# Binding a surface of mixed charge and exposed carbon

How do you grip a surface where arginines and lysines sit beside a glutamate and an exposed aromatic ring? Charged groups resist losing their water, while nonpolar ones favor being covered. That is the problem this site on the bacterial mercuric resistance operon regulatory protein poses for a 68-residue helical minibinder.

Target sequence: MNNLTIGQAAELAGVGVETIRFYERQGLIEQPPKPPEGFRVYPAETIRKIRFIRRAKQIGFTLKEIRELLGFYFDTGISCADVRERAMVKIADMEARIAALKRMKAALQTLVDECGNGDDSCPILESLADDD

Starting binder: FDAFLEDALDVHADLIDDLGGVSPARAIEHGRRYIRIALDMDPVTFDLPPAEKQALEEEFLRRLRARQ

In silico complex, binder last:
Amino acid sequence: MNNLTIGQAAELAGVGVETIRFYERQGLIEQPPKPPEGFRVYPAETIRKIRFIRRAKQIGFTLKEIRELLGFYFDTGISCADVRERAMVKIADMEARIAALKRMKAALQTLVDECGNGDDSCPILESLADDD
Amino acid sequence: FDAFLEDALDVHADLIDDLGGVSPARAIEHGRRYIRIALDMDPVTFDLPPAEKQALEEEFLRRLRARQ
Repeated sequence: MNNLTIGQAAELAGVGVETIRFYERQGLIEQPPKPPEGFRVYPAETIRKIRFIRRAKQIGFTLKEIRELLGFYFDTGISCADVRERAMVKIADMEARIAALKRMKAALQTLVDECGNGDDSCPILESLADDD
Repeated sequence: FDAFLEDALDVHADLIDDLGGVSPARAIEHGRRYIRIALDMDPVTFDLPPAEKQALEEEFLRRLRARQ
């Protein structure tokens, strides 16, 4: 694997160099040692961890959850049952959020359906304003 | 938060060294990005209103400019 600087690792992982430094400070990845001459070299495993963290954030995992997932995936002794259990908890959370969004969608649709006469007021805006 | 800001300044200095040194303007830009990430992504310590996060960012940048 190529000898990658922090700038090159950031480019390959699709994040900024500041993000890599933050992950290092938070202990999510190991900072490579400073060589006597030149720049730190980022191994392929570290770049895979950075990509993993980026993708998990895009899905909606918190940093606390991501640290747990990194332990399951990259450390010895990983169990598919542990990963499955964590994924099932996240799916249940997502289902709760979907149900809440469906309720909000239905409420807004009702207001939209009521908005169709030619009067001067807007039921959508009045609904947002009325509970003060 | 003094200890957090000083730690962030030390982390930033190490990043600039790893980049081989950069212009003062670029160093400030990298610092701004780093402190925003740190304030936005540590929800236990920095569950703060946006105005207070902005005040911490401004203080970080003031200290960073003073080190230049």

Helix 1 of the binder lies along the target's Arg21, Arg25, Lys34 and Arg40. Helix 2 crosses the target's Glu18 and Phe22 and reaches toward its Lys57 and Leu63.

All structures and binding outcomes here are computed predictions, with no experimental measurements behind them. Each mutant is compared with the parent, the best design so far, and replaces it only if predicted to bind better. Mutations always refer to the binder.

## The periphery and the helix 1 face

Q: Is p.Ala27Glu/p.Leu61Glu predicted to bind more strongly or more weakly than the starting design?

A: More strongly, so it becomes the parent. Neither position 27 in helix 2 nor position 61 in helix 3 holds a steady contact with the target, before or after. Elsewhere, binder Asp42 gains a hydrogen bond to target Gln26, while binder Arg33 loses its salt bridge to target Glu18. Extra negative charge may suit this basic site, but direct contacts do not explain the gain.

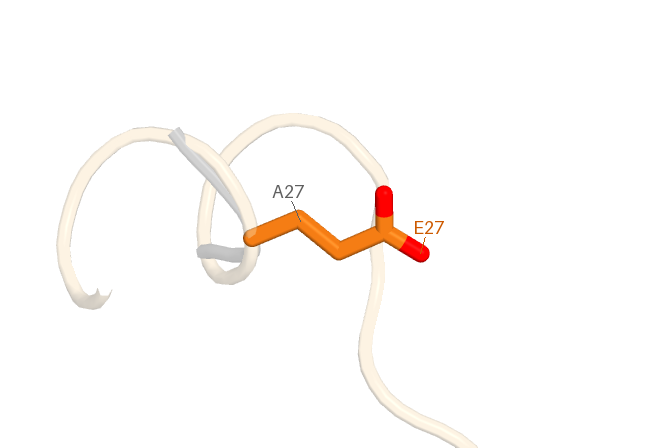
The p.Ala27Glu site, with no target residue near enough to draw; close-ups show old side chains in gray, new ones in orange and target residues in blue. Each close-up shows one of several predicted models, with close polar atoms joined by dashes; the text follows the consensus of the predictions, so the two can differ.

Q: Does p.Asp7Pro/p.Asp18Glu reduce the binder's predicted affinity?

A: Yes, sharply. In the parent, Asp7 forms a salt bridge with target Arg25, and Asp18 pairs with target Arg21, Lys34 and Arg40. The mutant cannot be placed reliably on the target. Proline may disrupt helix 1, and the longer glutamate may fit the basic cluster poorly.

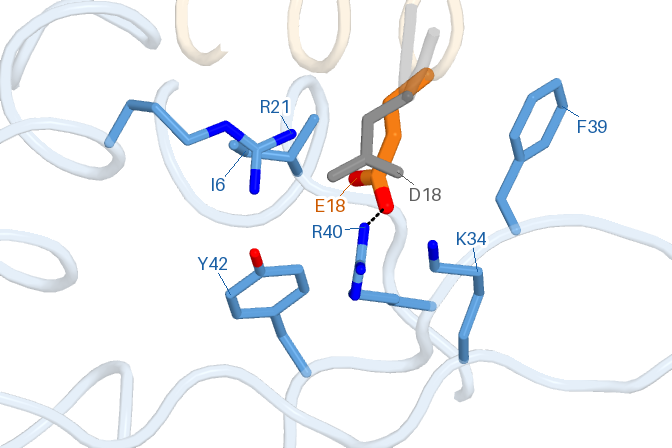
The p.Asp18Glu mutation among target residues including Arg21, Lys34 and Arg40.

Q: Does p.Leu15Tyr/p.Ile37Leu cost us anything in modelled binding?

A: Yes, a great deal. Binder Leu15 normally rests against target Val17, Glu18 and Arg21, while Ile37 on helix 2 covers target Glu18, Thr19 and Phe22. No convincing complex emerges, perhaps because tyrosine is too bulky or leucine branches in an awkward place.

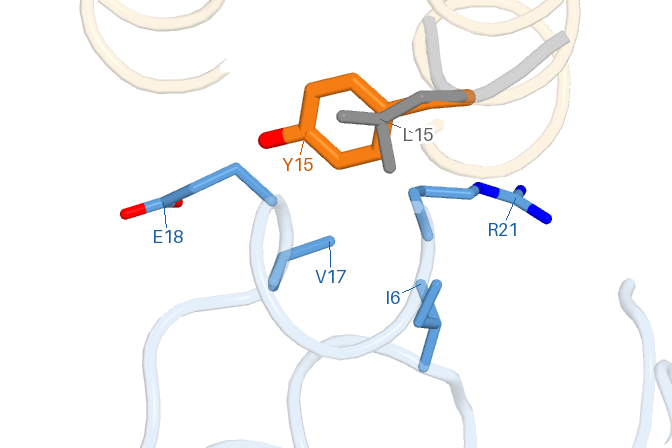
The p.Leu15Tyr mutation beside target Ile6, Val17, Glu18 and Arg21.

Q: True or false: p.Leu15Phe/p.Ile37Val is expected to outperform the parent in binding.

A: False, it is expected to underperform. Binder Phe15 reaches target Ile6 and keeps Val17 and Arg21, while binder Val37 keeps target Thr19 and Phe22. Both lose touch with target Glu18. Despite new packing around the end of helix 2, binder Asp14 loses its salt bridge to target Arg40, suggesting a shifted fit.

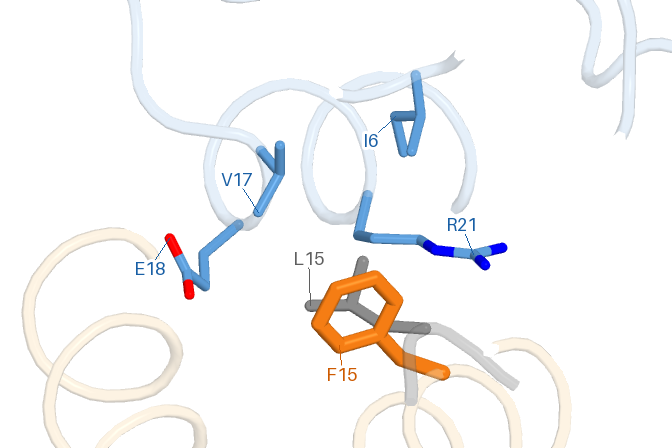
The p.Leu15Phe mutation beside target Ile6, Val17, Glu18 and Arg21.

## Helix 2 and the target's Phe22

Q: Which word fits the predicted binding of p.Ala25Glu/p.Met41Glu: stronger or weaker?

A: Stronger, and both mutations carry forward. Binder Met41, at the end of helix 2, lies against target Phe22, Lys57 and Leu63. Glutamate gives up Leu63 in this model but still touches the ring and adds a salt bridge to Lys57. That pairing is a plausible cause, although binder position 25, which has no steady contact in either form, may contribute through charge.

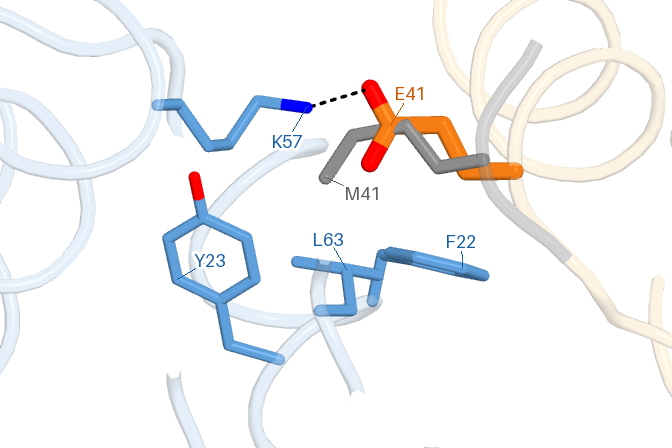
The p.Met41Glu mutation with target Phe22, Tyr23, Lys57 and Leu63.

Q: Does p.Leu15Ala/p.Tyr34Asp lower the computed affinity?

A: Yes, drastically, leaving no dependable bound structure. The parent's Tyr34 spreads from helix 2 across target Glu18, Arg21 and Phe22. Aspartate removes that broad surface and could repel Glu18, while alanine probably leaves a gap where binder Leu15 sat.

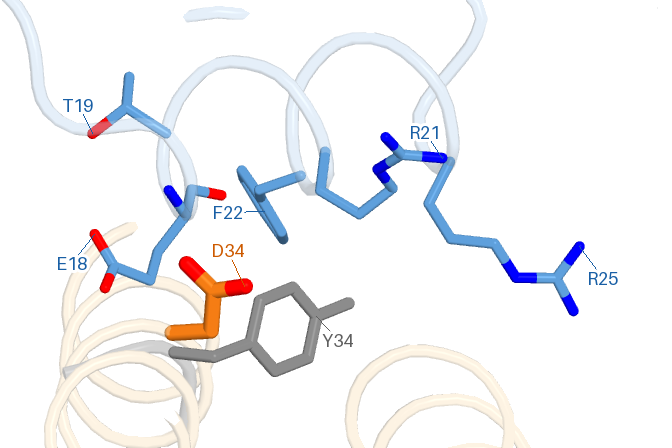
The p.Tyr34Asp mutation, overlaid on the parent's pose, near target Glu18, Arg21 and Phe22.

Q: Is there a predicted binding cost to p.Ala38Leu/p.Glu41Met?

A: Yes, a heavy one, and the mutant's placement is uncertain. Binder Ala38 sits directly against target Phe22, where leucine may not fit. Methionine forfeits the salt bridge to target Lys57, but earlier parents accommodate it, so crowding at position 38 is the likelier main problem.

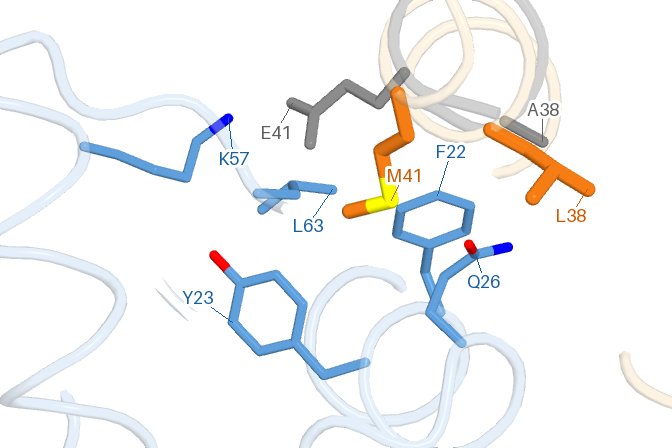
The p.Ala38Leu/p.Glu41Met pair, overlaid on the parent's pose, near target Phe22, Gln26 and Lys57.

## Across the charged and aromatic patches

Q: True or false: p.Asp7Leu/p.Asp14Phe would beat the parent in modelled binding.

A: False, it falls far short. Binder Asp7 pairs with target Arg25, while binder Asp14 bridges to target Arg21 and Arg40 and hydrogen-bonds to Gln31. Nonpolar side chains cannot supply these interactions, which may be why no credible binding arrangement appears.

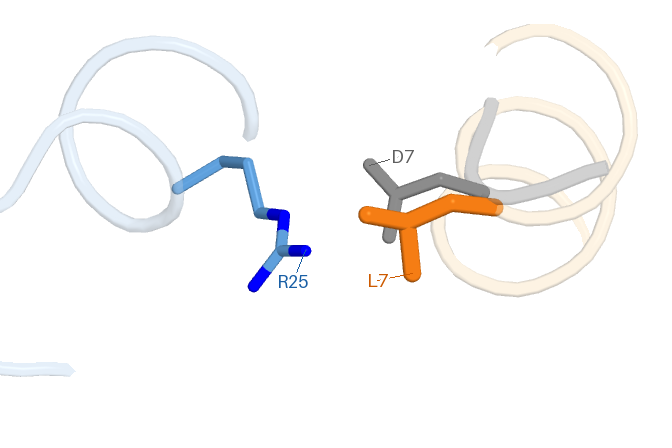
The p.Asp7Leu mutation, overlaid on the parent's pose, beside target Arg25.

Q: Should we expect stronger or weaker binding from p.Tyr34Leu/p.Asp42Gly?

A: Weaker. Binder Leu34 retains target Glu18 but loses the tyrosine's contacts with Arg21 and Phe22. In the binder loop after helix 2, Asp42 touches target Phe22 and hydrogen-bonds to Gln26, whereas glycine only grazes the ring. Either loss could matter, and a restored salt bridge from binder Arg33 to target Glu18 apparently cannot compensate.

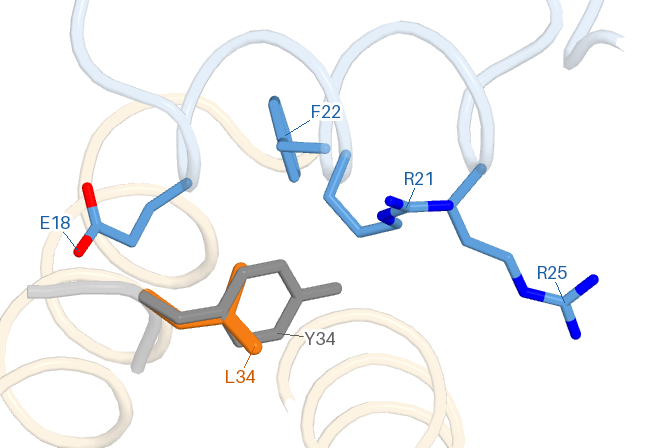
The p.Tyr34Leu mutation with target Glu18, Arg21, Phe22 and Arg25.

Q: Does p.Glu41Leu reduce predicted affinity?

A: Yes, greatly. Leucine contacts target Phe22 and Leu63 but cannot form the salt bridge to Lys57, and binder Leu19 also slips off target Val17. This mutation stands alone, so it is good evidence that position 41 benefits from charge pairing beyond simple nonpolar contact.

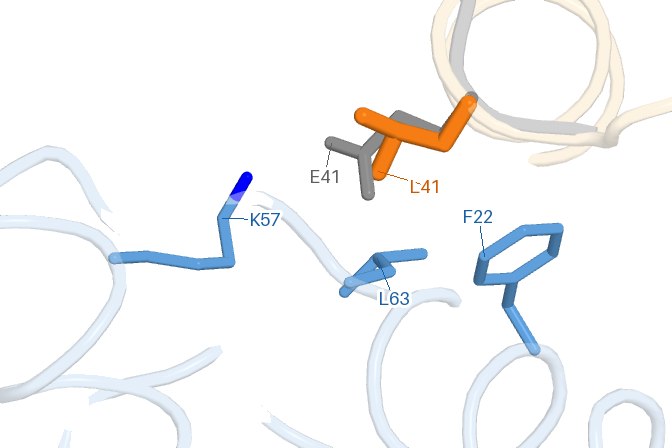
The p.Glu41Leu mutation with target Phe22, Lys57 and Leu63.

## Helix 3 and the edges of the site

Q: Does p.Pro50Ala/p.Glu52Gln cost any computed binding?

A: No, predicted binding holds about level, and the parent stays. These helix 3 positions have no lasting target contact in either version. A backbone hydrogen bond appears between binder Asp14 and target Arg21, without evident benefit.

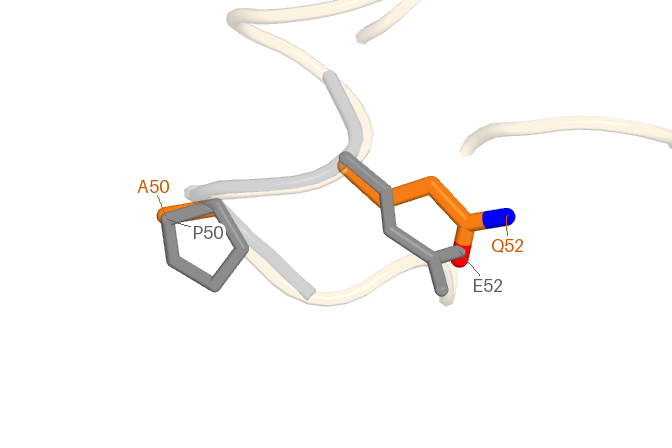
The p.Pro50Ala/p.Glu52Gln pair, with no target residue near enough to draw.

Q: True or false: p.Asp7Trp/p.Asp18Val is predicted to bind better than the parent.

A: False, it fares far worse and yields no trustworthy complex. The mutations remove the helix 1 carboxylates that pair with target Arg25 and with the cluster of Arg21, Lys34 and Arg40. Covering those charges without offering a partner is probably costly.

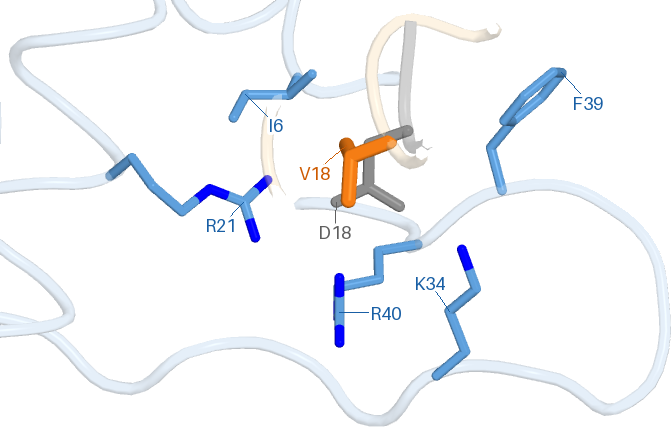
The p.Asp18Val mutation, overlaid on the parent's pose, near target Arg21, Lys34 and Arg40.

## The middle of the interface and its neighbors

Q: Stronger or weaker: what is the binding prediction for p.Val11Glu/p.Glu41Ile?

A: Much weaker. Binder Val11 on helix 1 nestles against target Arg21 and Arg25. Glutamate there bridges to Arg25, but binder Asp7 loses its own bridge to that arginine, suggesting competition. Binder Ile41 keeps target Phe22 and loses Lys57, which, judging by the leucine mutant, could explain much of the drop.

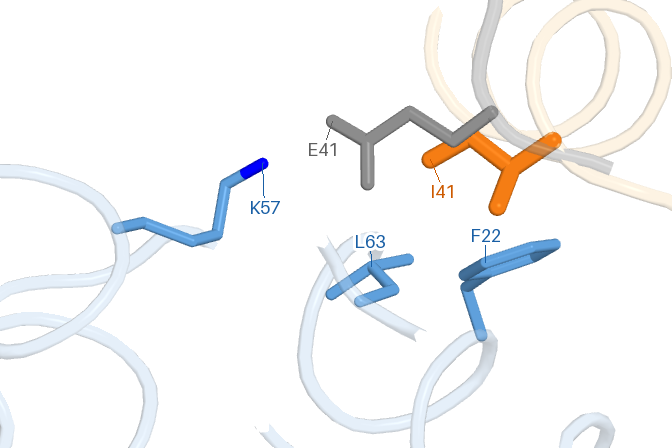
The p.Glu41Ile mutation with target Phe22, Lys57 and Leu63.

Q: Does p.Leu15Gly/p.Ile37Val diminish the expected affinity?

A: Yes, severely. Binder Val37 keeps isoleucine's partners, but Gly15 loses target Val17 and Glu18 and hardly reaches Arg21. That arginine also loses its packing with binder Val11 and its salt bridge with binder Asp14. Binder Glu41 gains contacts with target Tyr23 and Lys57, but the missing leucine seems to matter more.

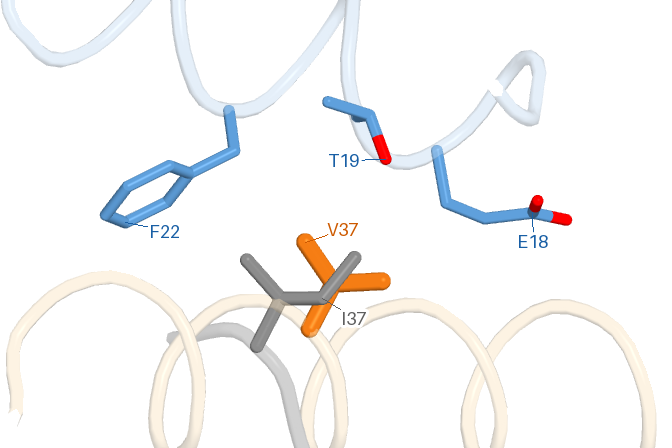
The p.Ile37Val mutation with target Glu18, Thr19 and Phe22.

Q: Does p.Val11Ala cost us anything in predicted binding?

A: No, it gains, and the mutant becomes the parent. Alanine still touches target Arg21 and Arg25. Binder Asp14 adds packing and a backbone hydrogen bond with target Arg21, and binder Arg33 regains its salt bridge to target Glu18. The smaller, helix-friendly residue may let helix 1 settle more snugly.

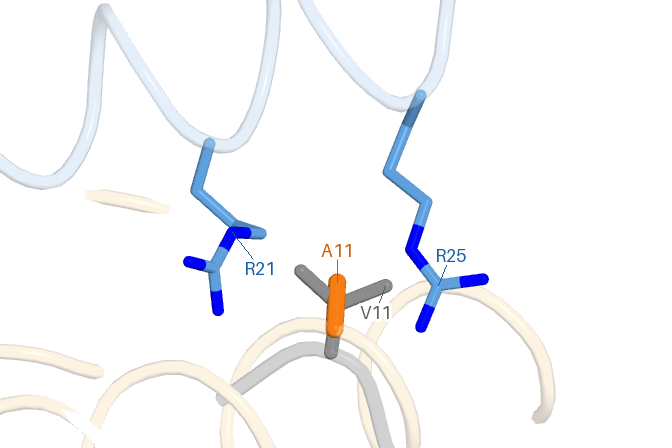
The p.Val11Ala mutation beside target Arg21 and Arg25.

Q: True or false: p.Leu15Arg would surpass the parent in computed binding.

A: False, it trails badly. Leucine's contacts with target Val17, Glu18 and Arg21 vanish, the arginine finds no stable partner, and the binder sits differently. A long, positive side chain is probably unwelcome in this packed spot beside target Arg21.

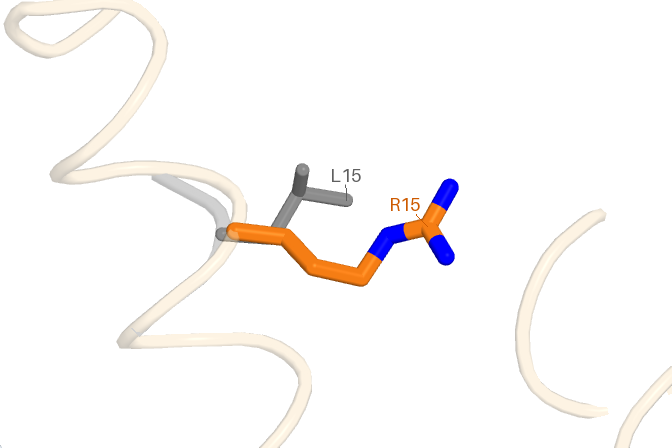
The p.Leu15Arg mutation, with the parent overlaid on the new pose and no target residue near enough to draw.

## What this target wants

The best design is p.Val11Ala/p.Ala25Glu/p.Ala27Glu/p.Met41Glu/p.Leu61Glu. It has a confidently modelled interface and is predicted to bind far better than the start.

Final binder: FDAFLEDALDAHADLIDDLGGVSPEREIEHGRRYIRIALDEDPVTFDLPPAEKQALEEEFERRLRARQ

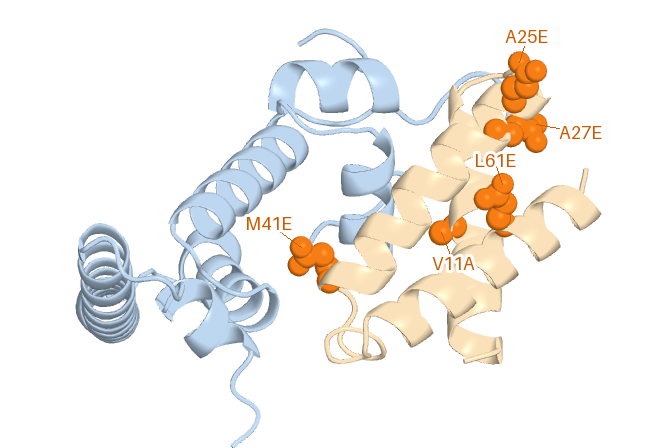
The final complex, with the target in pale blue, the binder in pale orange and mutated side chains as orange spheres.

The predictions favor acidic side chains around a closely fitted center. Binder Asp7, Asp14 and Asp18 meet the target's basic patch, although they are only tested in pairs. At the other end, binder Glu41 pairs with target Lys57, and binder Asp42 hydrogen-bonds to target Gln26. Extra acids outside the interface may also help.

In the center, the models favor a binder with medium-sized, nonpolar Leu15, aromatic Tyr34, branched Ile37 and small alanines at 11 and 38. Single mutations support the choices at 11, 15 and 41, while the rest are inferred from contacts and paired changes. The predictions argue against replacing interface acids with nonpolar residues, putting proline in helix 1, shrinking Tyr34, crowding position 38, or making position 15 tiny, aromatic or positively charged.